The target is a DUF1330 domain-containing protein from Anaerofustis, or possibly one domain of it: MSYYFIVNIYLKEKSKPEEYKDYIDLVKPIVEKYGGEYLVRTDEITYLTDDYTPDRIIIIRFKDIHSLNKCFDSKEYKQIENKRTGFVRSEAVVIGGSDENM

The starting design is a minibinder of 81 residues: SRAEREAERILRELERARERVRSPEIRELMRAIHDFYAARIARLARQGDDERIAQAVQELEQFFAILLEEEREEQEAARQQ

Co-folded model of the target and the binder:
Amino acid sequence: MSYYFIVNIYLKEKSKPEEYKDYIDLVKPIVEKYGGEYLVRTDEITYLTDDYTPDRIIIIRFKDIHSLNKCFDSKEYKQIENKRTGFVRSEAVVIGGSDENM
Amino acid sequence: SRAEREAERILRELERARERVRSPEIRELMRAIHDFYAARIARLARQGDDERIAQAVQELEQFFAILLEEEREEQEAARQQ
């Protein structure tokens, strides 16, 4: 059963996207080391409702929950995450499956 | 500047440390992180921002310390079969 990490990103200072981009690019190899696969990382978003307006959406697939937990509990990930909070507000969920388990 | 020269020295030292890492996954992550910070330091040097250069070097050193410890742990686990 695959697990998906979905993140909505809201830039705190929209005039400085380069600093955030640098930190995003640094986290990518860390995620990949733990088996995460970026399915989506985009700022090309069409808003279909007025109350859901993230600046960027990231979707990462992991083969299992253990790989996902190892990634986000790792010291190297926490090293970057703590530095990023000055530039963005984020909302995240982990969802299970892409199959008919329901 | 002094911060630039120190950064260059540390970058070379860390690259040599990375070359001695046996785990392909750790070595590749160290390479990606090293290249990221080398590019960032070059940009900061063009801006003359010595304080941020020093901060970038400290961040890179912290990452390498974490990953070298992970390498030691993997080597110990591999010997205990």

The site is a helical surface of the target. Its Leu26, Pro29, Ile30 and Ile80 offer nonpolar contact, bordered by acidic residues such as Asp22 and Glu76, by Gln79, and by Lys33, Lys75 and Lys83.

The binder approaches with two helices. Helix 2 lays Leu29 and Ala32 against the target's Pro29, and Ile33, Phe36 and Tyr37 against the target's Leu26. Helix 3 contributes Phe63 and Ile66, along with Glu70, which forms a salt bridge to the target's Lys33.

All structures and outcomes here come from computation, with no laboratory measurement behind them. Each step mutates the parent sequence, meaning the best design so far.

## Step 1: E25K, F36D, E70A

Engineered into the parent sequence, E25K, F36D and E70A greatly loosen predicted binding. The variant has no reliable pose, so only the old contacts can guide us. Asp36 would put a negative charge beside the target's Asp22, where Phe36 offered a ring. Ala70 cannot keep the salt bridge to the target's Lys33, and Lys25 brings like charge near that lysine. Any of these could contribute.

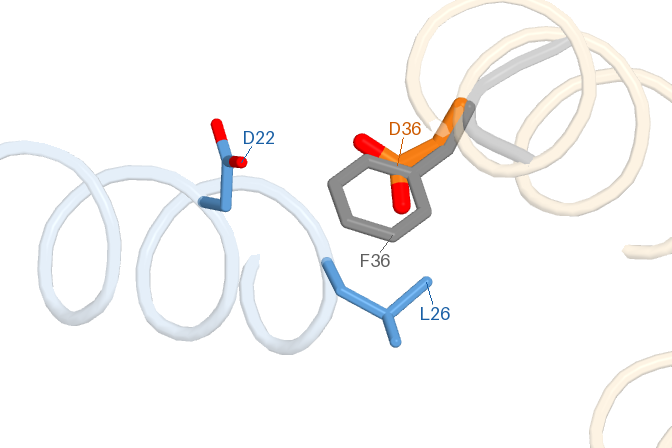
F36D laid onto the parent's pose by the target's Asp22 and Leu26, with the old side chain gray, the new one orange and target residues blue. Here and below, any dashes link polar atoms that lie close in one sampled model; the description keeps to bonds found in a majority of the models.

## Step 2: E25K, R52Y, I66V

Predicted binding strength for the E25K, R52Y, I66V variant is far lower than for the parent. The binder's Glu25 and Arg52 only graze the target's Lys33 and Glu19, but both mutations remove a complementary charge. Val66 shortens a side chain that rests on the target's Lys75. With the complex unresolved, we cannot separate these effects.

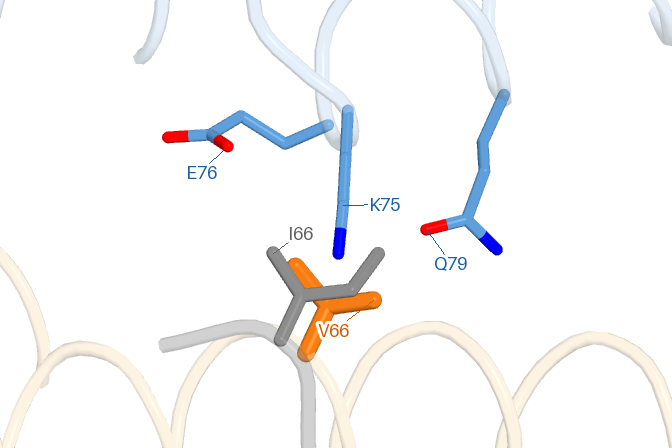
I66V beside the target's Lys75, Glu76 and Gln79.

## Step 3: Q62N, F63M, E70H

The Q62N, F63M, E70H variant is predicted to bind much worse, and its placement is uncertain. In the parent, Gln62 hydrogen-bonds to the target's Gln79, while Phe63 spans the target's Leu26, Glu76, Gln79 and Ile80. Asparagine has less reach, methionine is more flexible, and histidine lacks the negative charge of Glu70.

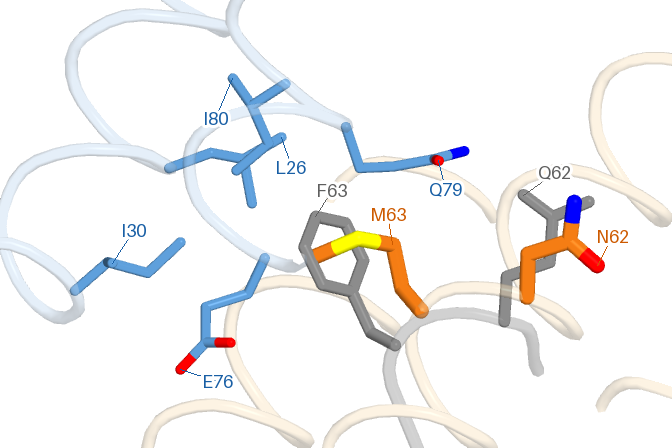
F63M and Q62N with the target's Leu26, Ile30, Glu76, Gln79 and Ile80.

## Step 4: L29I, F36Y, F63L

Together, L29I, F36Y and F63L preserve predicted binding, and the parent is retained. Ile29 keeps the target's Pro29, Ile30 and Lys33 as neighbors. Tyr36 holds the old ring's contacts and also reaches the target's Lys83. The smaller Leu63 keeps the target's Gln79 and Ile80 but lets go of Leu26 and Glu76. Other contacts shift too, and gains may simply offset losses.

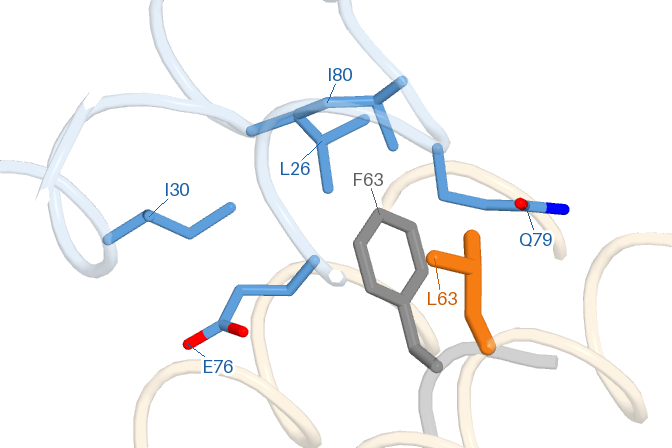
F63L among the target's Leu26, Ile30, Glu76, Gln79 and Ile80.

## Step 5: E70M

Predicted binding strength for the E70M variant falls far below the parent's, leaving no dependable pose. This single mutation lets us assign the effect. The binder's Glu70 pairs with the target's Lys33 but also sits near the like-charged Glu76. Methionine removes both interactions, so we infer that the attraction is worth more than the repulsion costs.

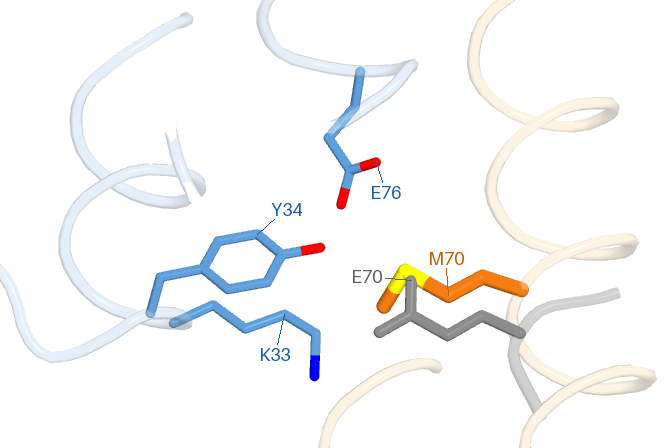
E70M near the target's Lys33, Tyr34 and Glu76.

## Step 6: A32L, R40V, F63R

The A32L, R40V, F63R variant is expected to bind much worse and cannot be placed reliably. Leu32 adds bulk where alanine already meets the target's Pro29, and Val40 replaces an arginine that brushes the target's Tyr23. Arg63 would bring charge against the target's Leu26 and Ile80. Burying a charge is generally costly, though that effect is not isolated here.

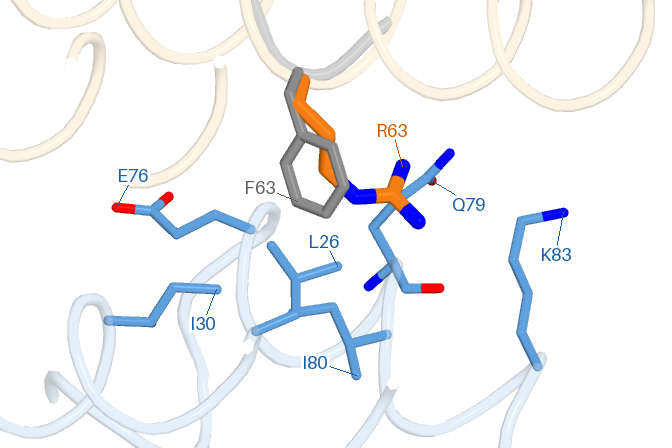
F63R laid onto the parent's pose among the target's Leu26, Ile30, Glu76, Gln79, Ile80 and Lys83.

## Step 7: Y37F, F63A, E70A

Introducing Y37F, F63A and E70A sharply loosens modelled binding, and no clear pose emerges. Phe37 retains a ring that could meet the target's Leu26. Ala63, however, strips away most of a central side chain, and Ala70 gives up the salt bridge, which step 5 suggests could be enough by itself.

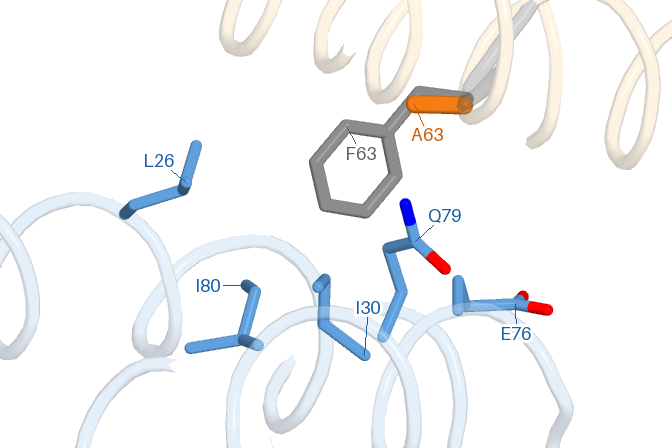
F63A laid onto the parent's pose by the target's Leu26, Ile30, Glu76, Gln79 and Ile80.

## Step 8: Y37M, R40L, L67E

Computed binding strength for the Y37M, R40L, L67E variant is far below the parent's. Met37 removes a ring from the target's Leu26, Leu40 removes a positive charge, and Glu67 puts an acid where leucine skims the target's Glu76. Repulsion is plausible, but there is no trustworthy structure to confirm it.

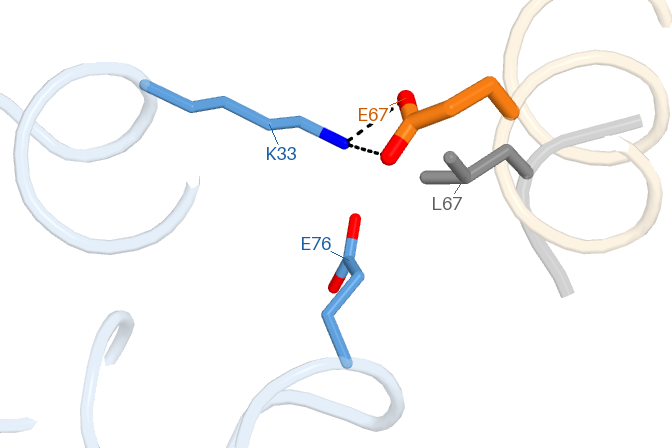
L67E near the target's Lys33 and Glu76.

## Step 9: Y37K, F63A, E70K

The Y37K, F63A, E70K variant is predicted to bind far worse, with no settled placement. Two aromatic contacts with the target's Leu26 give way to a charged chain and a methyl group. Meanwhile Lys70 would face the target's Lys33, turning attraction into likely repulsion.

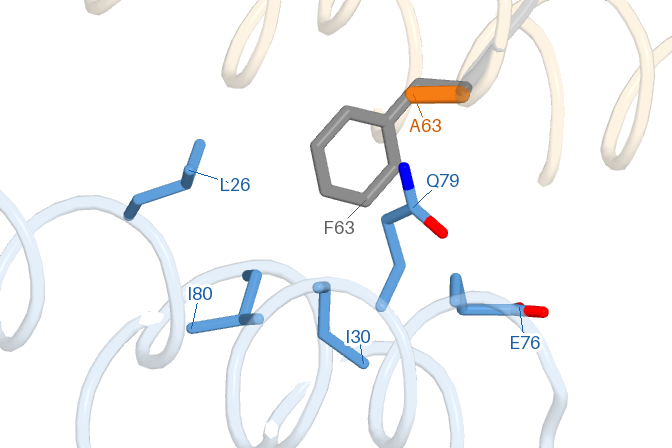
F63A laid onto the parent's pose, with the target's Leu26, Ile30, Glu76, Gln79 and Ile80.

## Step 10: F36V, Y37A, E70A

Built into the parent, F36V, Y37A and E70A greatly weaken predicted binding and leave the pose in doubt. Shrinking both helix 2 rings probably uncovers the target's Leu26. Since the salt bridge from binder position 70 goes too, we cannot tell how much the rings matter.

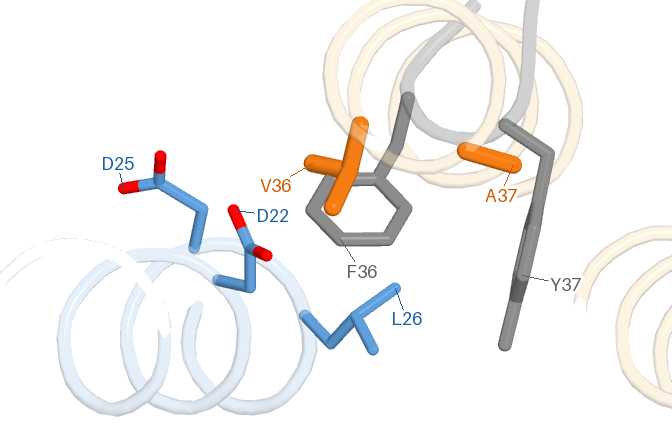
F36V and Y37A by the target's Asp22, Asp25 and Leu26.

## Step 11: I66Q

Predicted binding strength for the I66Q variant is lower than for the parent, and its pose is unreliable. The binder's Ile66 lies against the target's Lys75. Lysine has a long hydrocarbon stem below its charged tip, and polar glutamine may cover that stem less well than isoleucine does.

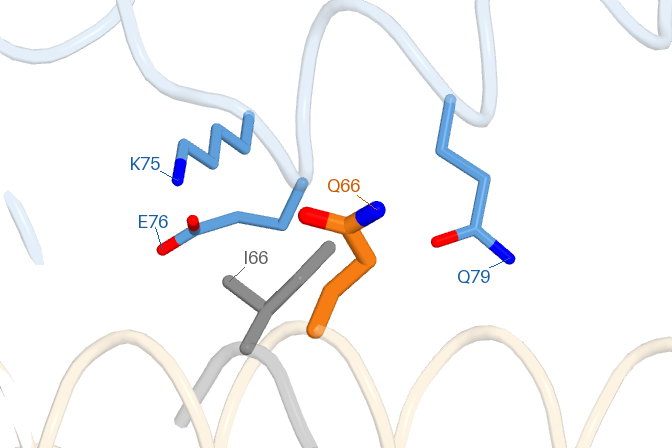
I66Q with the target's Lys75, Glu76 and Gln79.

## Step 12: R20G, F36H, F63L

The R20G, F36H, F63L variant is predicted to bind much better and becomes the parent sequence. His36 keeps the target's Asp22 and Leu26 and adds Asp25; a polar ring plausibly suits this boundary between acidic and nonpolar surface. Leu63 loses the target's Leu26 but retains Glu76, Gln79 and Ile80, and the binder's Arg40 now rests on the target's Asp22.

Binder position 20, in helix 1, has no consistent target contact before or after. F63L also appeared in the neutral step 4, so His36 is a tempting explanation, but the credit belongs to the combination.

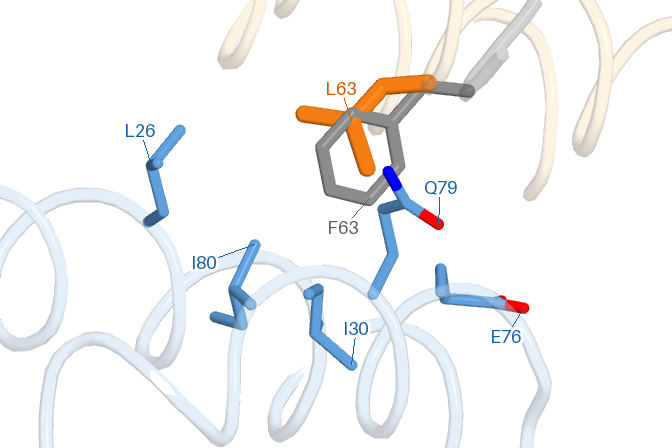
F63L against the target's Leu26, Ile30, Glu76, Gln79 and Ile80.

## Step 13: H36Y

Engineered into the new parent, H36Y greatly loosens predicted binding, and the pose becomes uncertain. Tyrosine may fit less easily than the compact histidine against the target's Asp22, Asp25 and Leu26. Yet Tyr36 was tolerated in step 4, so any such penalty seems to depend on the surrounding sequence.

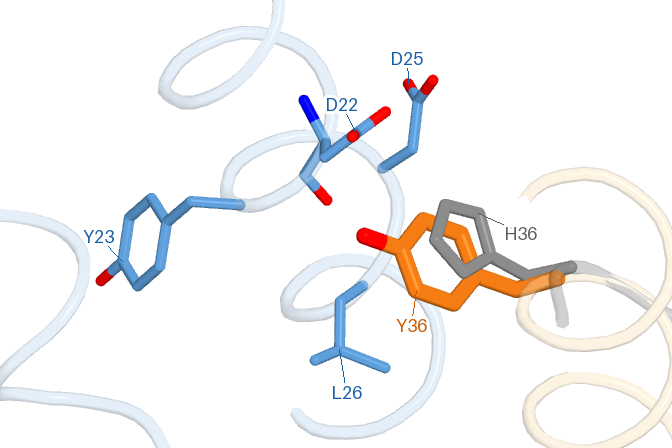
H36Y by the target's Asp22, Tyr23, Asp25 and Leu26.

## Step 14: E25A

Predicted binding strength for the E25A variant is higher than for the parent, and the mutation is carried forward. Both glutamate and alanine make only glancing contact with the target's Lys33, so the contacts do not explain the gain. Alanine favors helices and might steady helix 2, but that is conjecture.

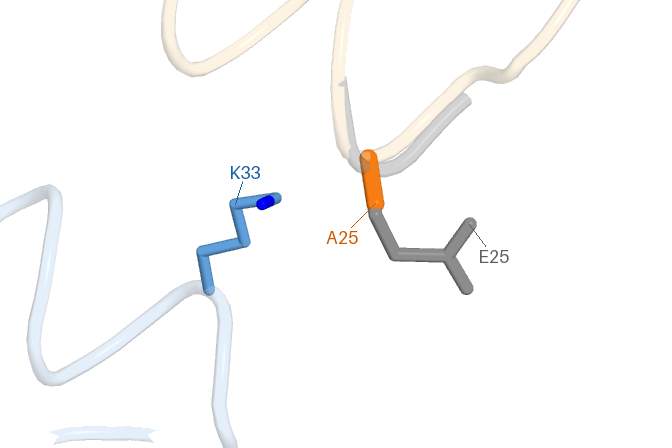
E25A near the target's Lys33.

## Step 15: L29I

The L29I variant is expected to bind far worse and lacks a credible pose. The binder's Leu29 now nestles among the target's Pro29, Ile30, Lys33 and Glu76. Isoleucine has the same size but branches nearer the backbone, which may spoil the fit. It was accommodated in step 4, so the shape requirement appears to depend on context.

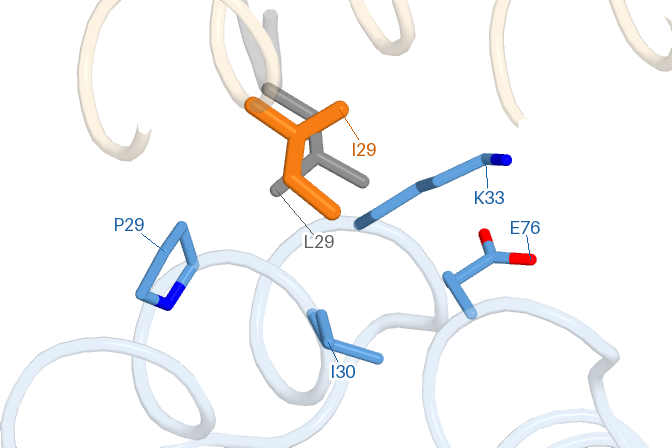
L29I among the target's Pro29, Ile30, Lys33 and Glu76.

## Step 16: L67Y

Placed in the parent, L67Y sharply loosens modelled binding, leaving the complex poorly defined. The binder's Leu67 sits against the target's Glu76. A larger, rigid ring may crowd this spot or disturb the nearby salt bridge from the binder's Glu70.

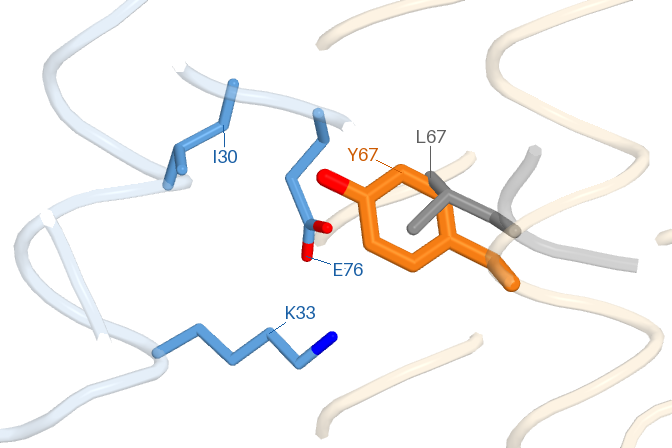
L67Y near the target's Ile30, Lys33 and Glu76.

## Step 17: H36F, Q62R, I66V

Predicted binding strength for the H36F, Q62R, I66V variant is level with the parent, which stays in place. Phe36 covers the same target residues as His36 but loses the hydrogen bond that histidine makes to Asp22 in this parent. Arg62 gives up the hydrogen bond to the target's Gln79, and Val66 keeps Lys75 and Glu76 while losing Gln79.

The binder's Arg40 may compensate, gaining a salt bridge to the target's Glu18 and moving away from Lys83. In this combination, at least, neither hydrogen bond is essential.

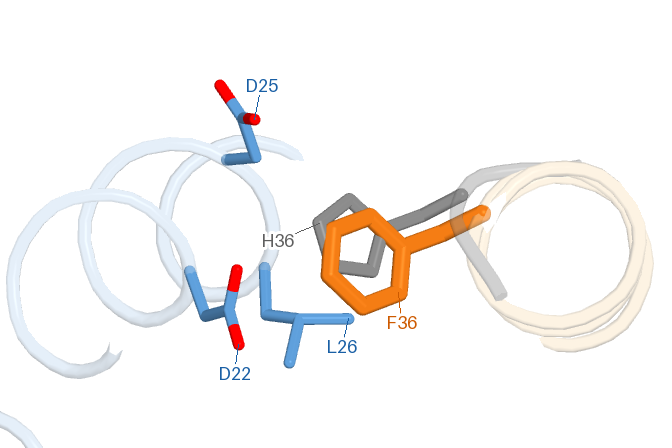
H36F against the target's Asp22, Asp25 and Leu26.

## Step 18: E70K

The E70K variant is predicted to bind much worse, with no convincing placement. In principle lysine could pair with the target's Glu76, but it forfeits the salt bridge to the target's Lys33 and would repel that residue. As in step 5, Lys33 appears to be the partner that matters.

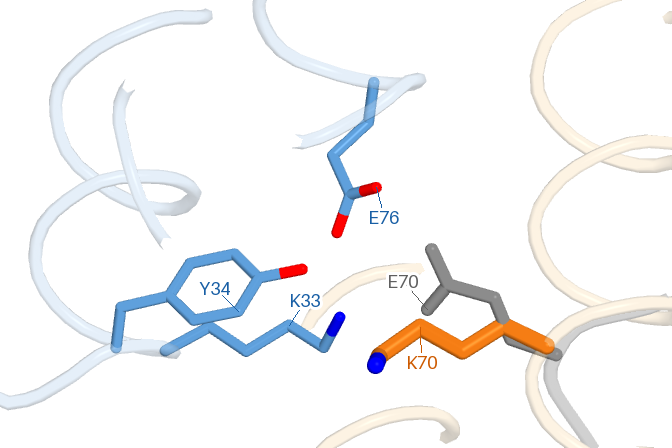
E70K laid onto the parent's pose near the target's Lys33, Tyr34 and Glu76.

## Step 19: R40K, Q55K, Q62D

Added to the parent, R40K, Q55K and Q62D tighten predicted binding, and all three are kept. Lys40 preserves the salt bridge to the target's Asp22 without arginine's closeness to the like-charged Lys83. Lys55 pairs with the target's Glu19, where glutamine had no lasting contact. Asp62 loses the hydrogen bond to the target's Gln79.

The binder's His36 also gains a hydrogen bond to the target's Asp25, while its Glu59 comes unfavorably close to the target's Glu19. Better charge matching overall is a reasonable inference, though no single mutation can claim the gain.

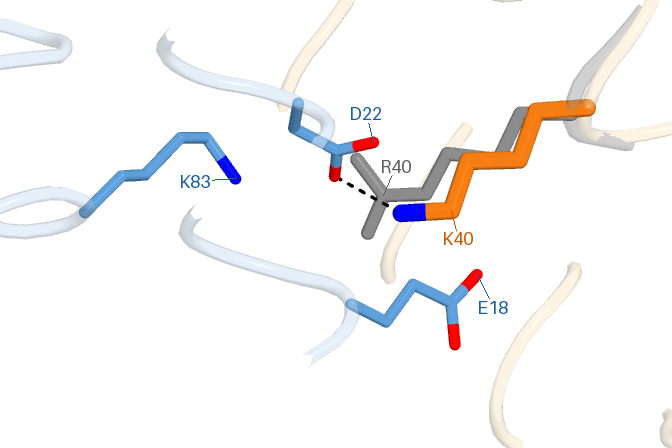
R40K with the target's Glu18, Asp22 and Lys83.

## The resulting design

The best design carries R20G, E25A, F36H, R40K, Q55K, Q62D and F63L: SRAEREAERILRELERAREGVRSPAIRELMRAIHDHYAAKIARLARQGDDERIAKAVQELEDLFAILLEEEREEQEAARQQ

Its modelled interface is confident, and it is predicted to bind far better than the starting design.

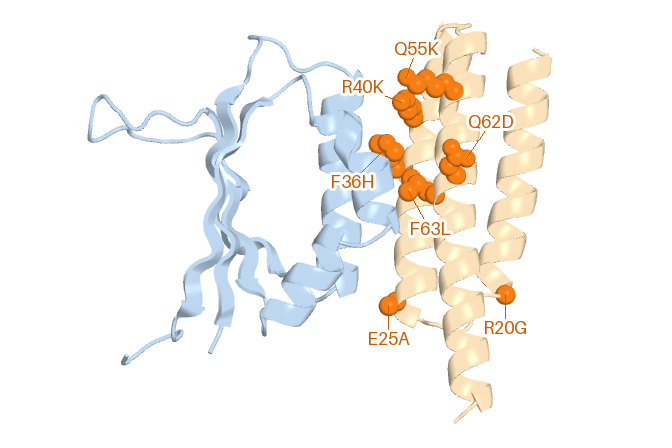
The whole final complex, with the target pale blue, the binder pale orange and side chains that differ from the start as orange spheres.

## What this target wants

The predictions favor a closely fitted nonpolar center. On the binder, Leu29 and Ala32 cover the target's Pro29, Ile33 and Tyr37 cover Leu26, and Leu63 meets Ile80. Binder positions 66 and 67 suit aliphatic side chains along the target's Lys75 and Glu76. Position 36 suits a ring, with histidine also able to hydrogen-bond to the target's Asp22 and Asp25, and phenylalanine workable in one combination.

Around that center, they favor complementary charge. The clearest case is the binder's Glu70 opposite the target's Lys33. In the final model, the binder's Lys40, Arg43, Arg52 and Lys55 engage the acidic patch of Glu18, Glu19 and Asp22, and its Glu59 pairs with the target's Lys83. At the edge, alanine is preferred to glutamate at binder position 25, and the hydrogen bond from position 62 appears dispensable.

The predictions argue against removing the acid at binder position 70, putting glutamine at 66 or enlarging 67 to tyrosine. Alanine or arginine at 63 is suspect, though tested only in combinations. Even the modest changes to Ile29 and Tyr36 are best avoided in the improved background.